Swapping residues in a nanobody against glycine cleavage system H protein

The target is glycine cleavage system H protein from Nitrospirota: MFPDTFLYTKDHEWVNVDDGGGCIVGVSQFAQESLGDIVYVEFPAVGAKVHRGDEIGELESTKATSPIYSPVNGTILRINDQLIARPDLVNNDPYGEGWIVSIMLETQEELDQLMDAKAYEAFVRGEGDD

The starting nanobody, numbered sequentially rather than by an antibody scheme: QVQLQESGGGLVAAGGSLRLSCAASGNIFDILLMGWYRQAPGKERELVASILSDGLTNYADSVKGRFTISRDNAKNTVYLAMASLKPEDTAVYYCAAISSSSNSYSPNPTLTFDYWGQGTQVTVSS

Modelled complex:
């Protein structure tokens, strides 16, 4: 479902923060199910400065194209090079090997604007009730 | 390859100060992030402080206000000024770095560093 230790955005990105202010970013189970089979990932430049809400990349599926938005202000540290050859990892392991970028946070306080897993589950239930 | 060499560790009384240095050499052009980790006996290694190439810093809560990380890009050297030292700060301190040209295929995508120094011992006596 939704890992209890991650934080989430309304645009369905997840954030896993380590003790050192680095964070890993991907898309949720809900997002990858909604998009269908991912066939291409567009990445930001490593070293780029980003602000919360900036479009930092793109997921292309067989059905649609969806921007990836930065959940935080920071600097891009890494991209997941595996997704060049294996974009299906976004579908098959969205919270693990399907991670997309890592970001060095500008400040820890900006995490307070993100949803915890309980809040995100309620958000998705209200949005995705069909 | 990047080589990292720490120096400046030693024995110090509680309340005292030390300054660690970490010199980077080798293929250093794309180092984005440098930092300090520490490992006390029987404990896991923890990040102490880090500094981006543009000067942005991050600190563990346990050291905020007591430790200062700084960087001399011309010398490719990072410093950790440690003040108001406590016995709990006793550990081996490791310098570490992330390069923008390194690939990562980590199955656990938490923040990991590409290069590590050999470590320098800091011992704070009570």

All structures and effects described here are a structural model's predictions, unverified by measurement.

1. The first mutant changes the nanobody's Leu52 to Asp, Asn58 to Phe, Pro109 to Val and Thr112 to Glu. On the target, Leu52 rests against Thr75 and Met104, Asn58 hydrogen-bonds to Gly20's backbone, Pro109 meets Ile24, and Thr112's backbone bonds to Arg78. Is this a poorer predicted binder than the starting design? Yes, so the start remains the incumbent. Asp52 pairs with target Lys49, Phe58 lies against target Gly20 and Met104, and Glu112 keeps the backbone bond. Lost packing at positions 52 and 109 may outweigh the gains.

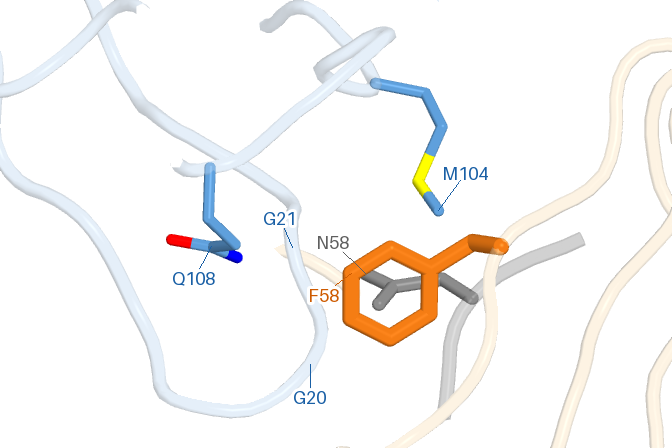
Asn58 to Phe near target Gly20, Gly21, Met104 and Gln108, with the old side chain gray, the new orange and the target blue. These views use one predicted model apiece and draw its polar contacts as dashes; the discussion ignores those that don't recur across predictions.

2. Pro107 grazes target Gly96 and Glu97, and Phe113 grazes target Arg78. Do Pro107 to Arg and Phe113 to Tyr strengthen or weaken the modelled complex? Neither, and the incumbent stays. Arg107 forms a salt bridge with target Asp93, while Tyr113 remains peripheral. An exposed charge pair may gain little over contact with water.

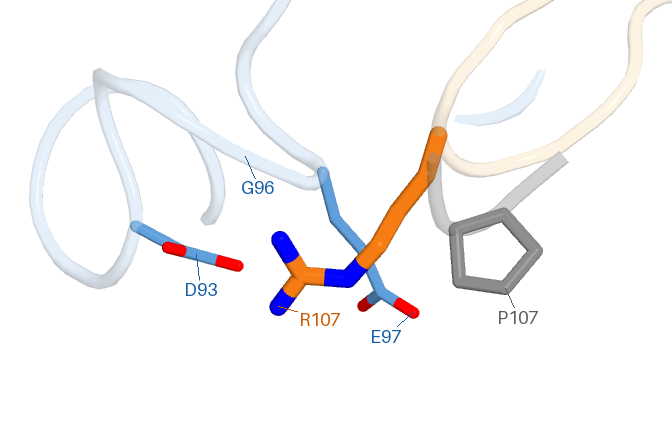
Pro107 to Arg near target Asp93, Gly96 and Glu97.

3. Leu56 leans on target Glu106, and Ser106 skims target Trp99. Should I expect Leu56 to Trp with Ser106 to Ala to leave binding intact, or change it? Expect a change for the worse. The mutant has no reliable pose, so crowding by the bulky indole is only a guess.

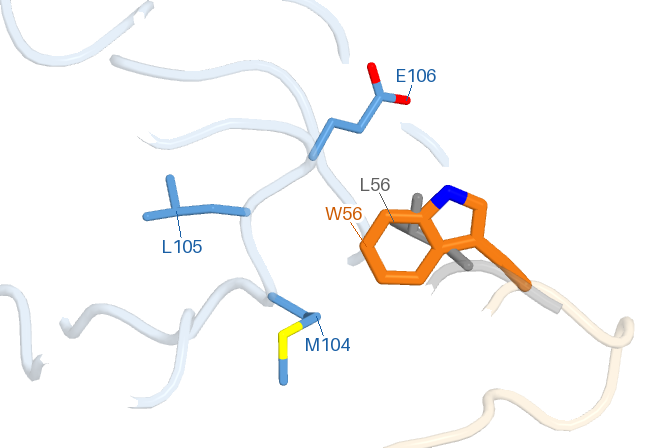
Leu56 to Trp near target Met104, Leu105 and Glu106.

4. This mutant combines Tyr105 to Lys, Pro107 to Gly, Leu111 to Lys and Asp114 to Leu. On the target, the old residues respectively meet Gln82, graze Gly96 and Glu97, contact Asp18 and Gly22, and form a salt bridge with Arg78. Is it a poorer predicted binder? Yes, far poorer, with no dependable pose. Lost charge pairing and a looser CDR3 loop are both plausible causes.

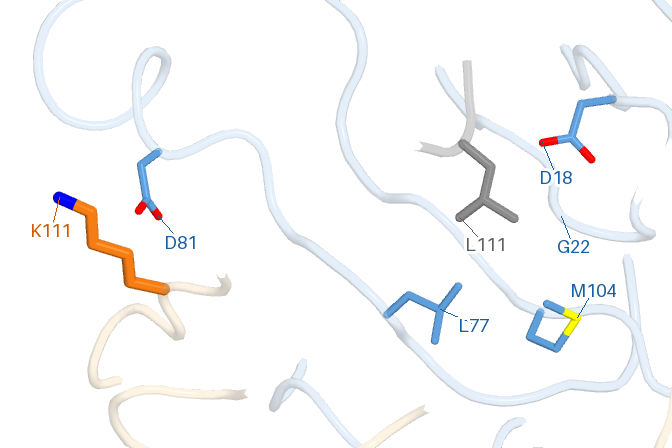
Leu111 to Lys, overlaid on the earlier pose, near target Asp18, Gly22 and Leu77.

5. Ser50 sits at the edge of target Gly20 and Met104, and Pro109 rests on target Ile24. Do Ser50 to Leu and Pro109 to Leu strengthen or weaken the modelled complex? They weaken it, leaving the pose uncertain. Leucine may be too large at 50, and it cannot restrain the backbone at 109 as proline does.

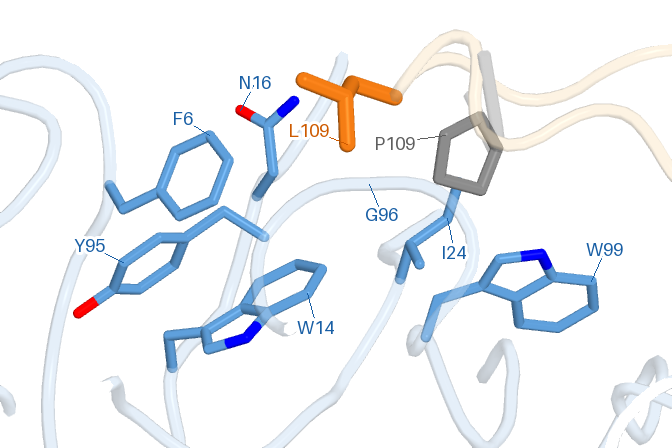
Pro109 to Leu near target Phe6, Trp14, Ile24 and Tyr95.

6. Take Ser102 to Val, Pro107 to Arg, Asn108 to Arg and Phe113 to Tyr. Ser102 and Phe113 brush target Arg78, Pro107 brushes target Gly96 and Glu97, and Asn108 has no steady partner. Should I expect binding to hold or change? It is predicted to improve, and this mutant becomes the incumbent. Arg107 now pairs with target Glu97. Asn103, Ser106 and Pro109 gain contacts with target Asp81, Trp99 and Phe6 respectively, though Asn58 loses its hydrogen bond. Comparison with mutant 2 points to Val102, Arg108 or both, which hardly touch the target and may instead reshape CDR3.

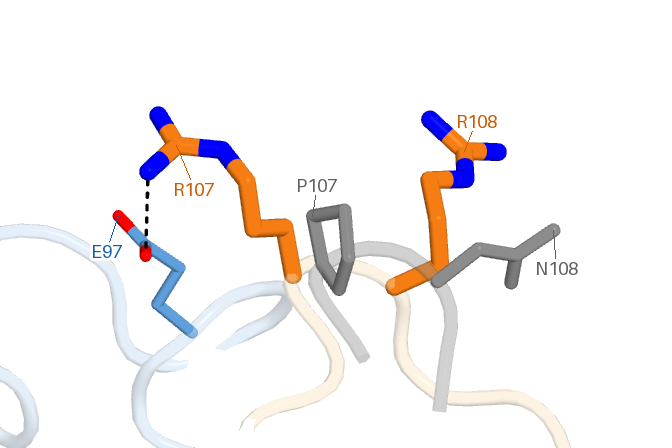
Pro107 to Arg and Asn108 to Arg, with target Glu97.

7. Ser50 skims target Met104, and Asp114 pairs with target Arg78. Do Ser50 to Asp and Asp114 to Tyr make a poorer predicted binder than the new incumbent? Yes, much poorer, and no trustworthy pose emerges. Placing a charge beside methionine and removing arginine's acidic partner could each be costly.

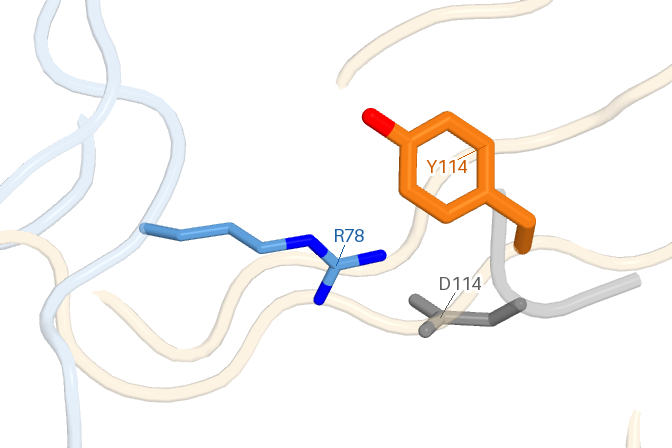
Asp114 to Tyr, overlaid on the earlier pose, with target Arg78.

8. Here the swaps are Leu33 to Met, Arg108 to Ile, Pro109 to Asn and Asp114 to Ser. On the target, Leu33 covers Leu77 and Met104, Arg108 grazes Trp99, Pro109 nestles among Phe6, Trp14, Tyr95 and Gly96, and Asp114 pairs with Arg78. Does the modelled complex strengthen or weaken? It weakens greatly, with no reliable pose. Polar asparagine probably suits the aromatic patch poorly, and serine cannot form the salt bridge.

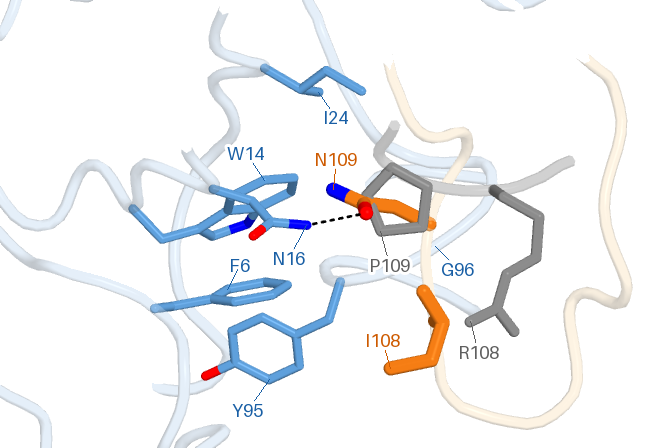
Pro109 to Asn and Arg108 to Ile near target Phe6, Trp14, Tyr95 and Gly96.

9. Val102 brushes target Arg78, and Ser106's backbone bonds to target Gln82 and Trp99. Should I expect Val102 to Gln with Ser106 to Phe to leave binding intact? No, predicted binding worsens. Gln102 stays peripheral, Phe106 loses those bonds, and Asn103, Ser104 and Pro109 shed contacts. The large ring may push the loop away.

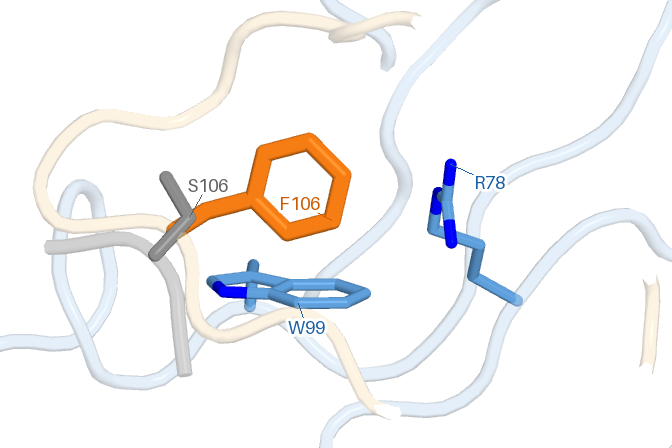
Ser106 to Phe near target Arg78 and Trp99.

10. Leu56 lies against target Glu106, and Ser99 grazes target Arg78. Is the mutant with Leu56 to Ile and Ser99 to Asp a poorer predicted binder? No, it is better, and becomes the incumbent. Ile56 only skims target Lys49, and Asp99 only skims target Arg78. Leu111 gains a backbone bond to target Asp18, while Pro109 leaves target Tyr95. These contacts explain little, though Asp99 may attract the arginine from a distance.

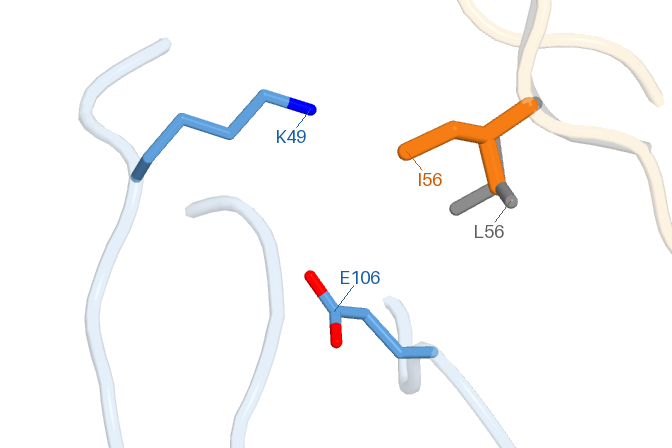
Leu56 to Ile near target Lys49 and Glu106.

11. Ser50 lightly touches target Gly20 and Met104, and Thr112's backbone bonds to target Arg78. Do Ser50 to Thr and Thr112 to Glu strengthen or weaken the modelled complex? They strengthen it, and both carry forward. Thr50 settles against target Met104, and Glu112 keeps the backbone bond. Asn58 and Ser106 gain packing, though Leu111's bond goes. Threonine's methyl may fill a small gap without leucine's bulk or aspartate's charge, but Glu112 could also contribute.

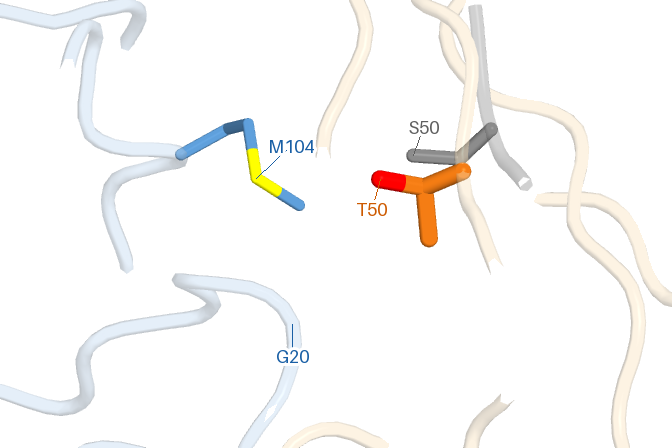
Ser50 to Thr near target Gly20 and Met104.

12. Ser100 grazes target Val46, and Asp114 pairs with target Arg78. Should I expect Ser100 to Val with Asp114 to Gln to preserve binding or change it? Expect a large change for the worse, with the pose unresolved. Glutamine is polar but neutral, so position 114 may need the charge itself, although Val100 could share the blame.

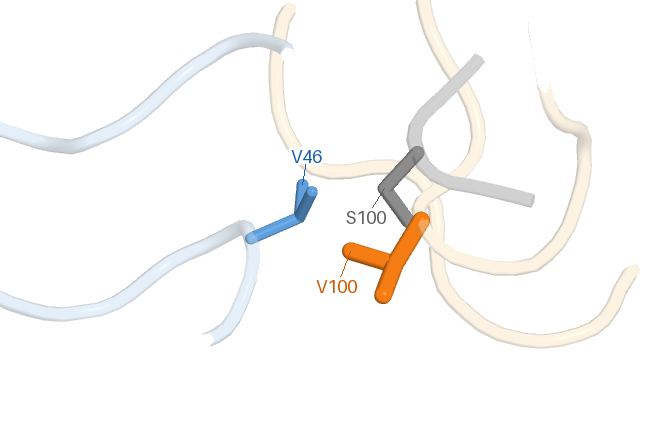
Ser100 to Val near target Val46.

13. Tyr105 rests on target Asp81 and Gln82, and Ser106 holds target Gln82 and Trp99. Do Tyr105 to Phe and Ser106 to Ala give a poorer predicted binder? Yes. Both new residues keep the old contacts, which therefore do not explain the loss. Each swap removes a hydroxyl that might support the loop's shape.

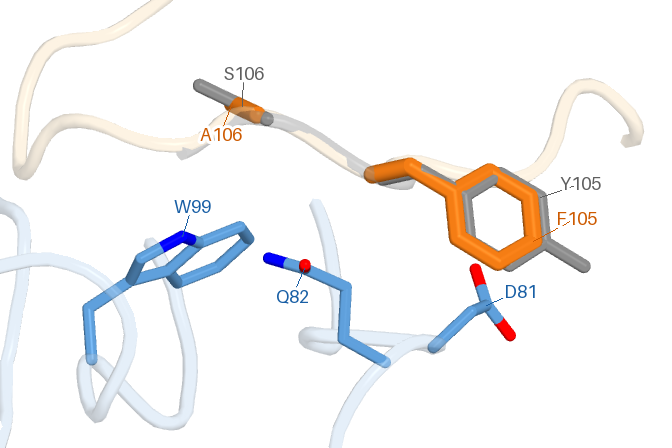
Ser106 to Ala and Tyr105 to Phe near target Asp81, Gln82 and Trp99.

14. Leu52 presses on target Met104, and Thr110 skims target Asn16 and Ile24. Do Leu52 to Val and Thr110 to Ile strengthen or weaken the modelled complex? Neither, so the incumbent stands. Val52 meets target Thr75 and Met104, Asp54 and Ile56 add contacts, and Ile110 stays marginal. A smaller hydrophobic residue seems adequate at 52.

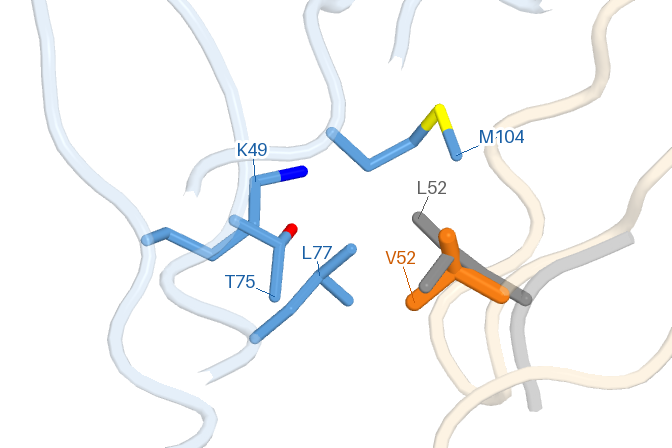
Leu52 to Val near target Lys49, Thr75, Leu77 and Met104.

15. Consider Leu32 to His, Leu33 to Phe, Pro109 to Thr and Leu111 to Met. The leucines all touch target Leu77, and Pro109 sits against target Phe6, Trp14 and Gly96. Should I expect binding to stay intact? No, it is predicted to worsen sharply, without a dependable pose. Both nonpolar patches may depend on side-chain shape, but no single swap can be blamed.

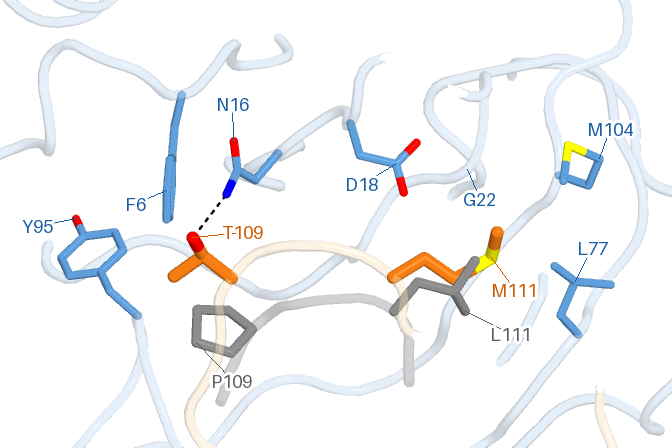
Pro109 to Thr and Leu111 to Met near target Phe6, Leu77, Tyr95 and Met104.

16. Arg107 pairs with target Glu97, and Arg108 brushes target Gly96 and Trp99. Do Arg107 to Ser and Arg108 to Gly make a poorer predicted binder? Yes. Ser107 trades the salt bridge for a bond between backbones, and Gly108 remains peripheral. Lost charge or glycine's flexibility could be responsible.

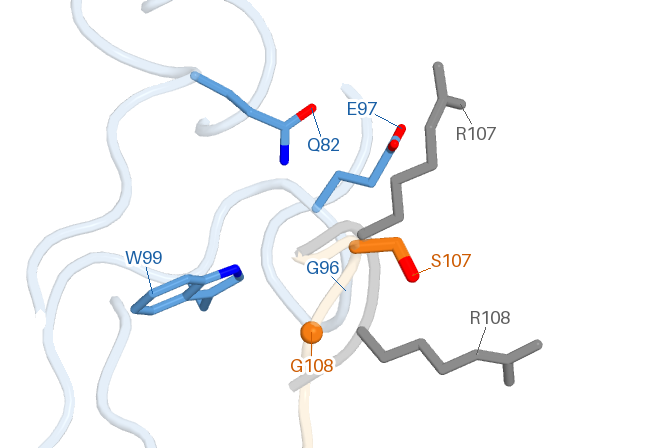
Arg107 to Ser and Arg108 to Gly near target Gln82, Gly96, Glu97 and Trp99.

17. Val102 skims target Arg78, and Arg108 skims target Gly96 and Trp99. Do Val102 to Ile and Arg108 to Gly strengthen or weaken the modelled complex? They weaken it greatly. Both positions stay marginal, yet Ser104 loses its backbone bonds to target Asp81, and Asn58 leaves target Gly20. This again suggests that these positions help shape the loop.

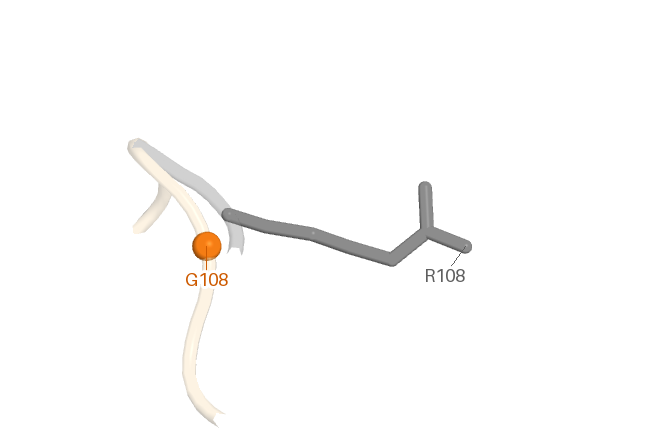
Arg108 to Gly, with no target residue close enough to draw.

18. Tyr59 grazes target Asp19 and Gln108, and Tyr105 lies on target Asp81 and Gln82. Should I expect Tyr59 to Lys with Tyr105 to Ile to leave binding intact, or change it? Expect a change for the worse. Neither new residue finds a steady partner, and Ser104 and Ser106 lose contacts. Isoleucine probably cannot replace the flat ring against this helix.

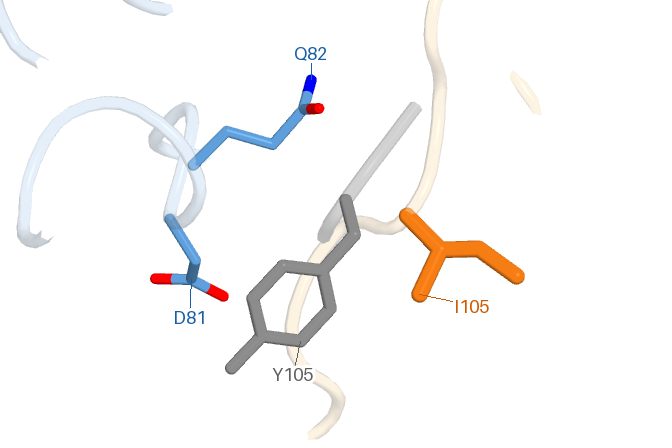
Tyr105 to Ile near target Asp81 and Gln82.

The best design is mutant 11, which has a confidently modelled interface and is predicted to bind far better than the start. It carries Ser50 to Thr, Leu56 to Ile, Ser99 to Asp, Ser102 to Val, Pro107 to Arg, Asn108 to Arg, Thr112 to Glu and Phe113 to Tyr.

Its sequence is: QVQLQESGGGLVAAGGSLRLSCAASGNIFDILLMGWYRQAPGKERELVATILSDGITNYADSVKGRFTISRDNAKNTVYLAMASLKPEDTAVYYCAAIDSSVNSYSRRPTLEYDYWGQGTQVTVSS

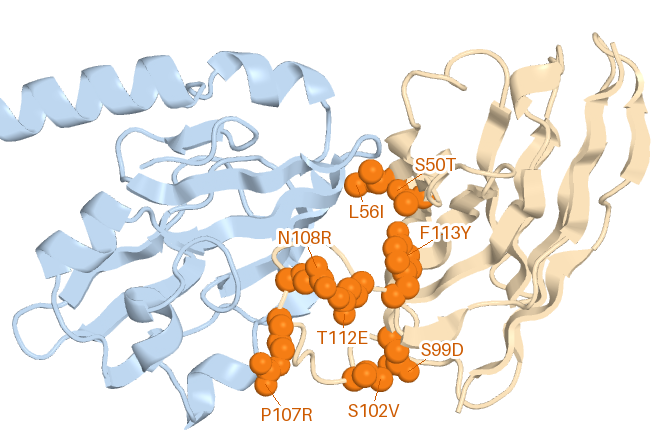
The final complex, with the target pale blue, the binder pale orange and the changed side chains as orange spheres.

The predictions favor covering target Leu77 and Met104 with aliphatic side chains at binder positions 32, 33, 52 and 111, helped by a small threonine at 50. They favor complementary charges, with binder Asp54 at target Lys49, Arg107 at target Glu97 and Asp114 at target Arg78. In CDR3, they favor Pro109 against target Phe6 and Trp14, and Ser104, Tyr105 and Ser106 along target Asp81, Gln82 and Trp99, with Val102 and Arg108 possibly holding the loop in shape.

Since every swap came with others, these assignments are inferences. The predictions argue against replacing the binder's Asp114, Pro109 or Tyr105, putting glycine at 108, or adding much bulk at 50, 56 or 106.